# Mutating a nanobody against a YCII-related domain-containing protein

The target was a YCII-related domain-containing protein from Actinomycetota.

Target sequence: MFLLRATYNRPIEEVDQLLEGHKAWIMKNFDEGRILLTARQVPLTGGIILARGESAEEMWAMLEEDPFKSSGMADYEVLEYAPVRAAEGVEGLLED

Starting nanobody, numbered sequentially along the chain: QVQLVESGGGLVQAGGSLRLSCAASGRTYLIFIMAWFRQAPGKEREFVAAVDRGGRTEYADSVKGRFTISRDNAKNTVFLQMNSLKPEDTAVYYCAADLETLRRVRDSSVDYWGQGTQVTVSS

A model of the two together, with the target as the first chain:
């Protein structure tokens, strides 16, 4: 399991111009089972993605297809984690 | 991908109330914002209200204090409670879904539209 943290390094108005491509990238990766959850940071300085994959290298390849990343308008951090416990109703978060 | 079906429209006297519902189906986990727009005959479609997945709301000034938007994430349903209705509220009301926005919801940013439900307020 991977946590992917985006941080915007440009004004929201500029990042917003890439939002259509970013939405398409999100939808594709949800459809293909690589993304489990997306979230907005509060305050809105970036986002968080929970993803499945076999390696950090796979995550970086997936992220390079995100217009936010490939344009340089967002920087990503990639953190691998092993799930330990999940609440009732979200046990699916424990599966790889 | 995502389908939106509105219900609850109809004819009501001025000062009355209606509750609109919109059920989302398909890939509903992709929806960040659900919203209502309306279009009166001969006018451009205008924003009415929006609610994000976290329950944060936004309203057009013309409906603030009279309309309440709410969302049941478990049922993938958004509601618009319309109180103190005026003849000027007469329009086709459209449910809208947006996968993500960095700014306020606009007609041009909406990813999915419903078919609309007629609301008619008689004087």
């Amino acid at each position: 399991m991977f946590l992917l943290r985006a941080t915007y390094n440009r004004p929201i108005e500029e990042v917003d111009q890439l939002l259509e491509g970013h939405k398409a990238w999100i939808m594709k990766n949800f459809d293909e089972g690589r993304i489990l959850l997306t979230a907005r940071q509060v305050p809105l300085t970036g986002g968080i993605i929970l993803a499945r994959g076999e390696s950090a290298e796979e995550m970086w390849a997936m992220l390079e297809e995100d217009p936010f990343k490939s344009s340089g308008m967002a920087d990503y951090e990639v953190l691998e984690y092993a799930p330990v416990r999940a609440a009732e109703g979200v046990e699916g978060l424990l599966e790889d | 991908q995502v389908q939106l079906v509105e219900s609850g429209g109809g004819l009501v006297q001025a000062g009355g109330s209606l509750r609109l519902s919109c059920a989302a189906s398909g890939r509903t986990y992709l929806i960040f914002i659900m919203a209502w727009f309306r279009q009166a005959p001969g006018k451009e479609r205008e924003f009415v209200a929006a609610v994000d997945r976290g329950g944060r709301t936004e309203y057009a000034d013309s409906v603030k204090g009279r309309f309440t938007i709410s969302r049941d994430n478990a049922k993938n349903t958004v509601f618009l409670q319309m109180n103190s209705l005026k003849p000027e509220d007469t329009a086709v009301y459209y449910c809208a879904a947006d996968l993500e926005t960095l700014r306020r919801v606009r007609d041009s940013s909406v990813d999915y539209w419903g078919q609309g439900t007629q609301v008619t307020v008689s004087s």

All structures and binding outcomes here were computational predictions, and none was measured.

## L102V and D111W

The first mutant combined L102V and D111W, both in CDR3, and ranked lower than the starting design. L102 had rested against target Y8, V15 and D16, while D111 had formed a salt bridge with target K23, close to the like charge of target E20. Valine shortened the hydrophobic reach and tryptophan removed the charge. Either could have hurt, but the mutant gave no reliable model of the complex.

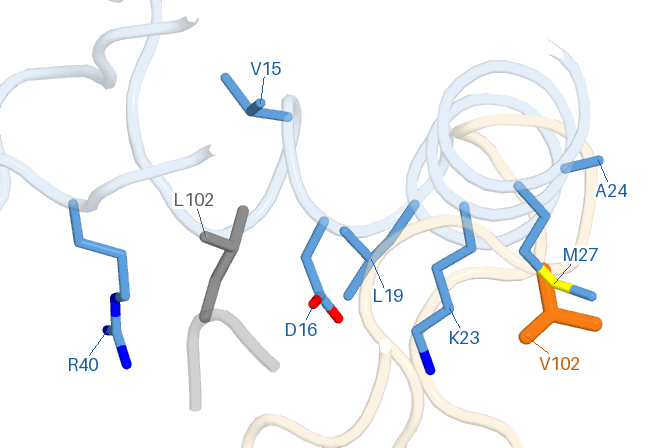
L102V is laid onto the earlier design's pose, with the old side chain gray, the new one orange, and target residues including V15, D16 and L19 blue. Throughout, dashed lines are the polar contacts of just the one model drawn; some don't hold up in repeat predictions, and the text doesn't count them.

## F32Y and D98S

Predicted affinity fell with F32Y in CDR1 and D98S in CDR3. The F32 ring had lain against target R40, and D98 had paired with target K23. The mutations added a hydroxyl to that ring and removed the charge pair, but their effects could not be separated, and the new binding geometry was uncertain.

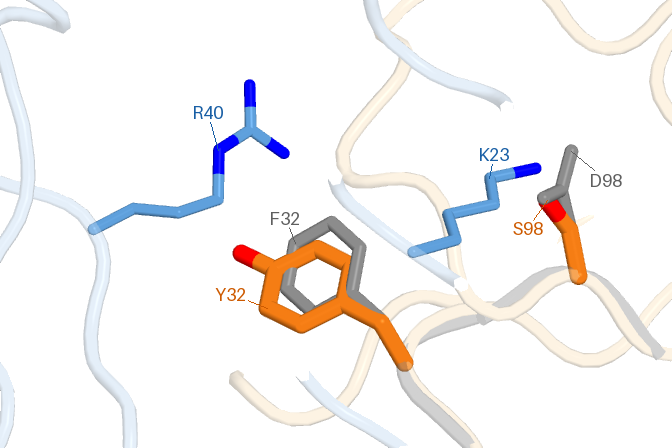
F32Y and D98S are overlaid on the earlier pose beside target K23 and R40.

## D111E

On its own, D111E was predicted to be harmful. Glutamate kept the charge that had attracted target K23 but added a methylene group, and the nanobody could no longer be placed confidently. Perhaps the longer side chain held its charge less favorably between target K23 and E20.

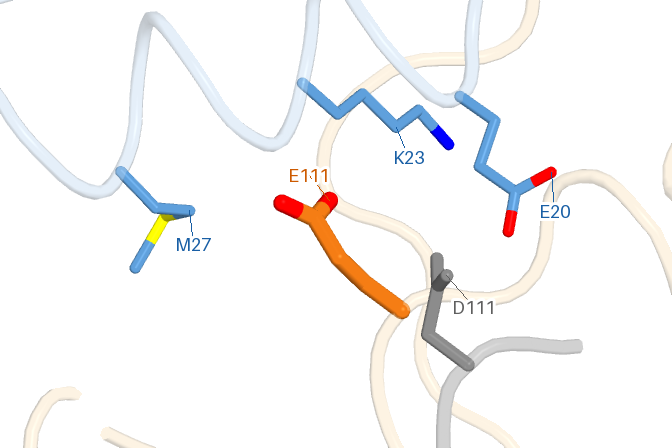
D111E is shown with target E20, K23 and M27.

## L30V and Y112L

The mutant carrying L30V and Y112L ranked lower, leaving the starting design as the current lead. In CDR1, L30 had packed against target M27 and F30, whereas Y112 in CDR3 had only grazed that methionine. Valine may have been too short for this hydrophobic patch, although no dependable structure emerged and Y112L could have contributed.

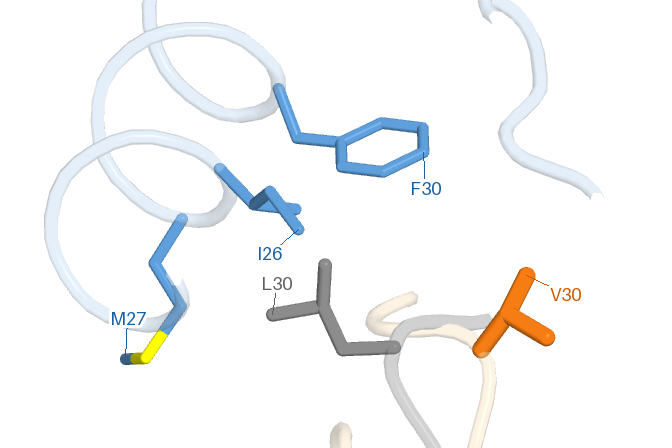
L30V is placed on the earlier pose near target I26, M27 and F30.

## R103T

With R103T in CDR3, predicted affinity rose, and this mutant became the current lead. Arginine had touched target I12 and formed a salt bridge with target D16. Threonine instead hydrogen-bonded to D16 and packed against both it and target E13. Elsewhere, binder L102 gained contact with target F68, and binder D111 stopped packing against target K23. A compact hydrogen-bond donor apparently suited this acidic stretch of helix better than a long, flexible cation.

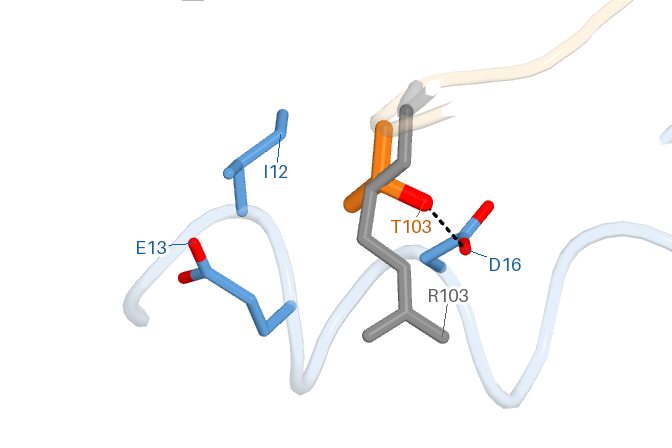
R103T appears beside target I12, E13 and D16.

## S109R

S109R in CDR3 left predicted affinity about the same and was not kept. Serine had made a backbone hydrogen bond with target K23; arginine lay against target E20 and formed a salt bridge with it. Meanwhile, binder R106 lost its salt bridge to target D16, so gains and losses may have cancelled.

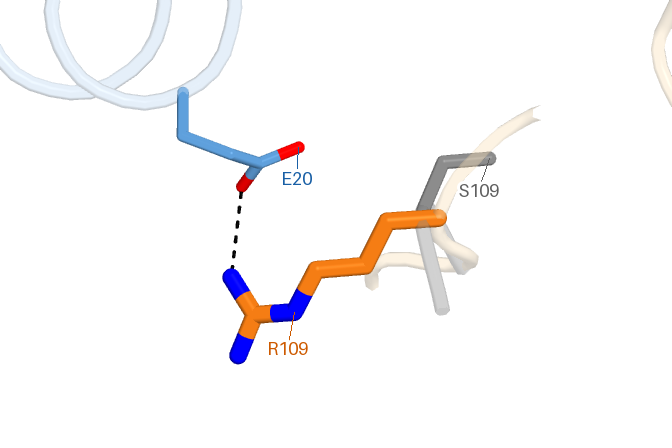
S109R is shown with target E20.

## D98N and R106L

Together, D98N and R106L had a strongly negative predicted effect. Each removed a charge from a CDR3 salt bridge, D98's with target K23 and R106's with target D16. Losing both may have been too costly, but the modelled complex was too uncertain to show what replaced them.

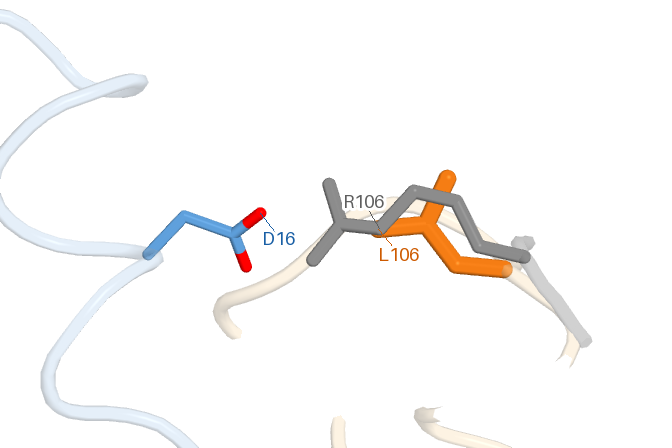
R106L is superimposed on the earlier pose next to target D16.

## L30W and L99I

Predicted affinity was lower with L30W and L99I. Tryptophan kept the contact with target M27 but, despite its size, lost target F30. In CDR3, I99 retained target M27 and added target K23, against which binder D111 also packed again.

The cost may have come from neighboring positions: binder E100 lost its contact with target L19 and its salt bridge to target R40, and binder L102 lost target D16. Neither mutation could be blamed individually.

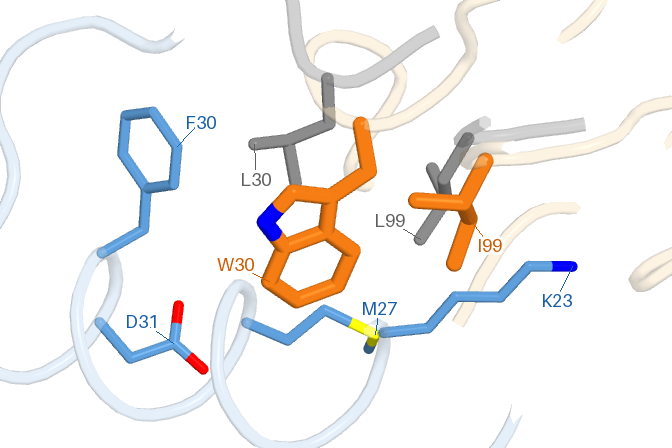
L30W and L99I are drawn with target K23, M27, F30 and D31.

## L30I and Y112F

The combination of L30I and Y112F ranked higher and joined R103T in the current lead. Isoleucine touched target M27 but gave up target F30, while binder L99 gained packing against target K23. Neither aromatic residue at binder position 112 held a lasting contact with the target. These small shifts did not clearly explain the gain or identify the mutation responsible.

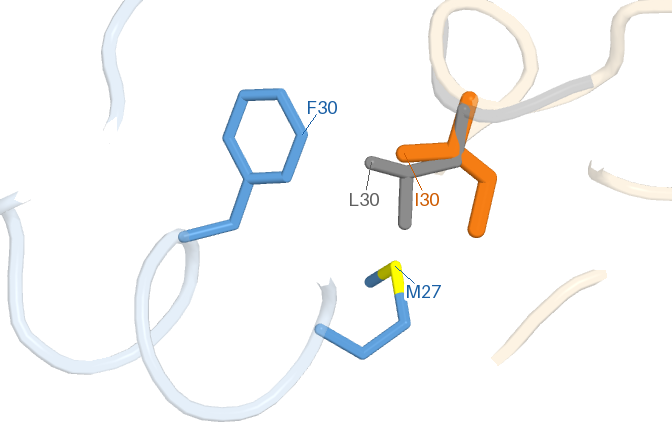
L30I appears with target M27 and F30.

## D98Y and S109R

Predicted affinity rose sharply with D98Y and S109R, and both were carried forward. R109 again exchanged a backbone hydrogen bond with target K23 for packing and a salt bridge at target E20. Y98 gave up the aspartate's salt bridge to target K23 and found no consistent partner on the target.

Because S109R alone had been neutral in an earlier lead, the gain probably involved D98Y, by itself or in combination, though the contacts did not reveal how. The D98 salt bridge was dispensable here, which cautioned against blaming its loss alone for the mutants containing D98S and D98N.

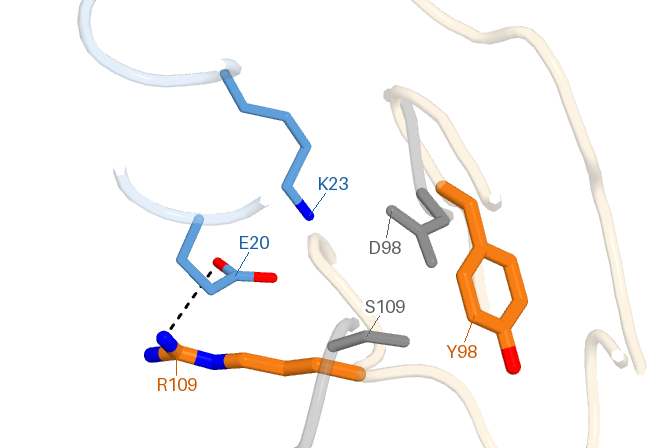
D98Y and S109R are shown with target E20 and K23.

## L102W and T103N

The mutant with L102W and T103N ranked far lower than the current lead. L102 had nestled among target I12, V15, D16 and L19, and T103 had hydrogen-bonded to target D16. Tryptophan may have overfilled the leucine's site, or asparagine may have fitted poorly beside the aspartate. No trustworthy pose was available to decide.

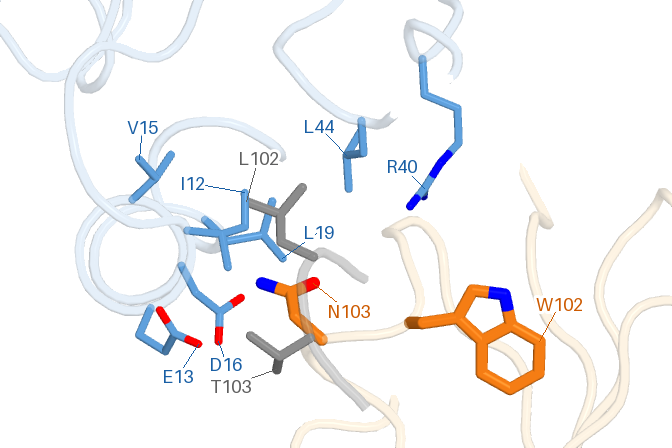
L102W and T103N are laid onto the earlier pose among target residues including I12, V15, D16 and L19.

## Y29F and I30V

Y29F with I30V was predicted to be very harmful. These CDR1 neighbors had covered target F30 and M27, respectively. The mutations removed only a hydroxyl and a methyl group, yet the binding mode became uncertain, suggesting that this loop tolerated little trimming.

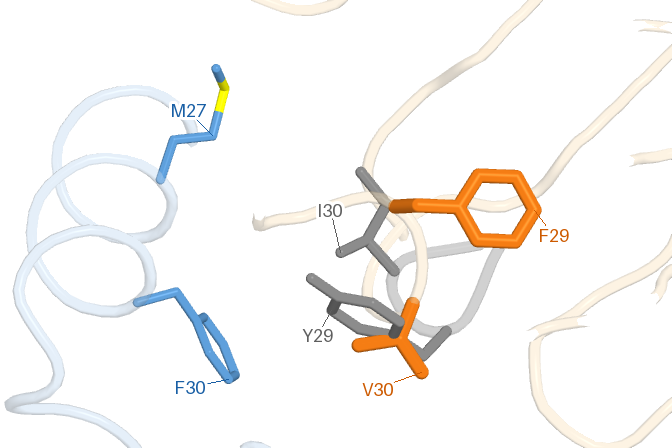
Y29F and I30V appear near target M27 and F30.

## F32G and D111E

Predicted affinity fell steeply with F32G and D111E, and no convincing complex emerged. Glycine removed the ring that had rested on target R40 and may have loosened CDR1. D111E, which lengthened a partner of target K23, had already been unfavorable alone, so the loss could not be assigned to glycine only.

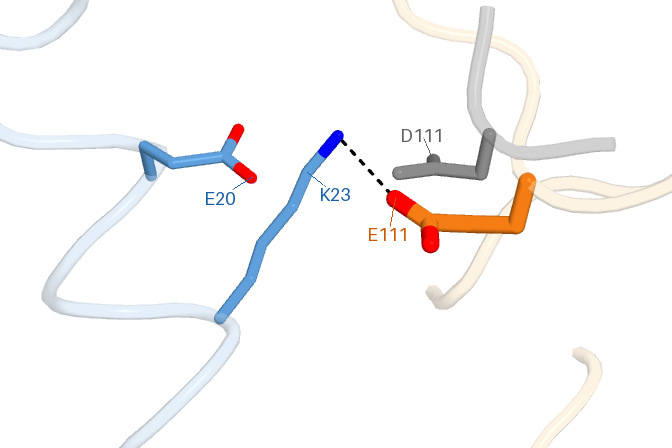
D111E is drawn beside target E20 and K23.

## T101Y

The predicted effect of T101Y in CDR3 was negative. Tyrosine preserved the backbone hydrogen bond to target R40 and added packing against the same residue. The contacts therefore did not explain the decline, although a bulky ring might have strained the loop.

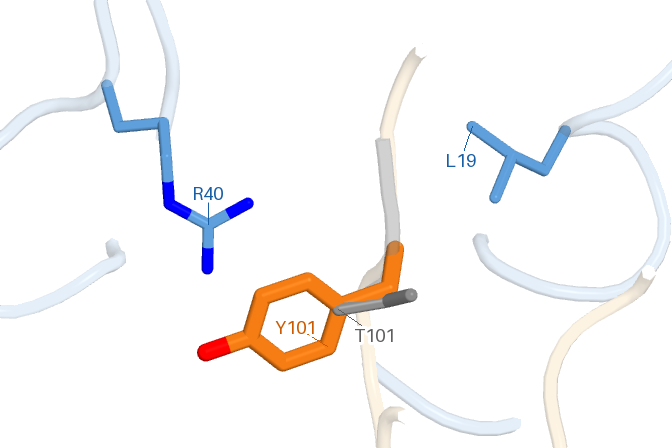
T101Y is shown with target L19 and R40.

## Y29F

Alone, Y29F ranked far lower than the current lead. Phenylalanine retained the ring that had met target F30, but the nanobody had no well-defined placement. The hydroxyl thus seemed important, perhaps for the shape of CDR1, though the packing contact did not show why. This mutation could also have accounted for the earlier loss alongside I30V.

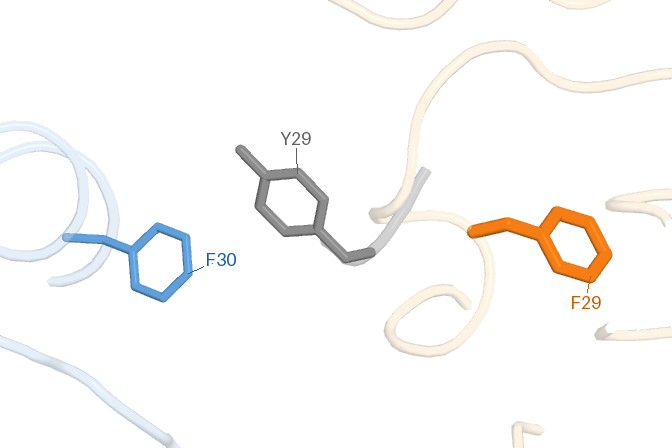
Y29F is overlaid on the earlier pose beside target F30.

## I30A and E100D

Predicted affinity was much lower with I30A and E100D. I30 had reached target M27, while E100 had stretched across target L19 and K23 and paired with target R40. Both replacements were shorter and may have fallen short of those partners, but the pose was too doubtful to confirm it.

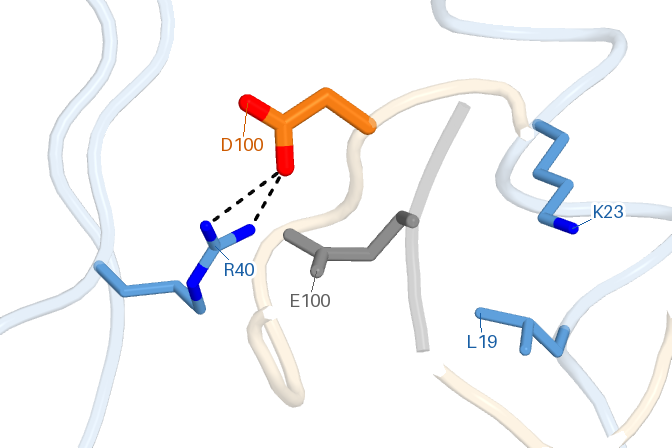
E100D appears with target L19, K23 and R40.

## R27H and E100L

The pairing of R27H and E100L ranked lower and was not kept. In CDR1, histidine lost the arginine's salt bridge to target D31 and made no stable contact in its place. L100 still packed against target L19 and K23 and also touched target R40, but could not pair with its charge. The added packing apparently did not make up for losing one or both salt bridges.

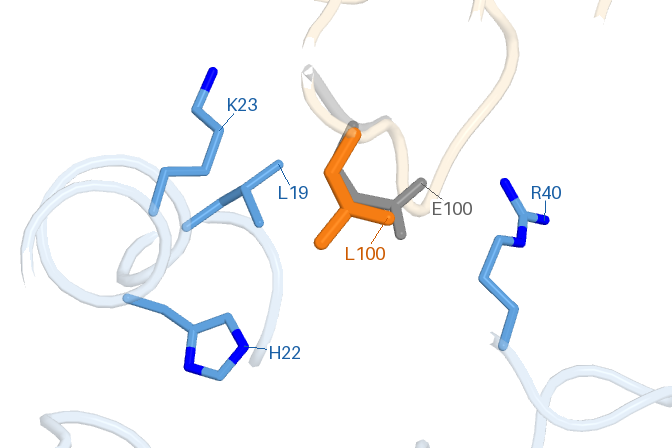
E100L is drawn among target L19, H22, K23 and R40.

## L30I, D98Y, R103T, S109R and Y112F together

The best design overall carried these five mutations. It ranked far higher than the starting nanobody, and its interface was predicted with confidence.

Final sequence: QVQLVESGGGLVQAGGSLRLSCAASGRTYIIFIMAWFRQAPGKEREFVAAVDRGGRTEYADSVKGRFTISRDNAKNTVFLQMNSLKPEDTAVYYCAAYLETLTRVRDSRVDFWGQGTQVTVSS

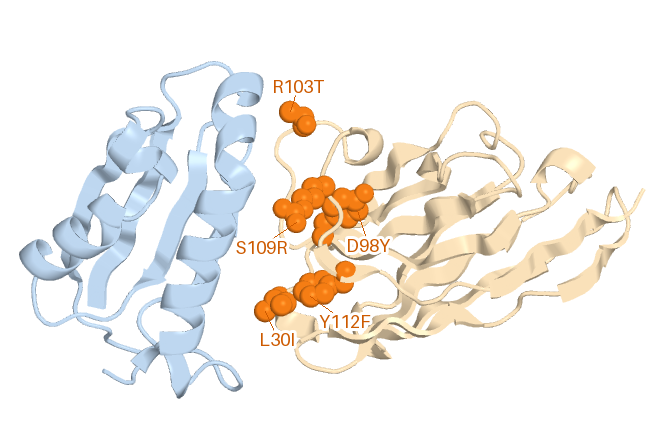
The whole final complex shows the target in pale blue, the binder in pale orange, and the side chains that differ from the start as orange spheres.

For this target, the predictions favored medium-sized aliphatic side chains against the helices: binder L102 on target I12, V15, D16 and L19, and binder I30 and L99 on target M27. Aromatic rings completed the packing, with binder Y29, hydroxyl intact, on target F30 and binder F32 on target R40.

The favored design also matched charges, pairing binder R27, E100, R109 and D111 with target D31, R40, E20 and K23, respectively. Threonine ranked above arginine at binder position 103, facing target D16, and above tyrosine at 101, beside target R40. Binder position 98 needed no charge when it held tyrosine alongside R109.

The clearest mutations to avoid were Y29F, T101Y and D111E, each predicted to be harmful alone. Evidence from double mutants argued more tentatively against resizing binder positions 30 and 102, removing the F32 ring, shortening E100, or neutralizing R27, E100 or R106.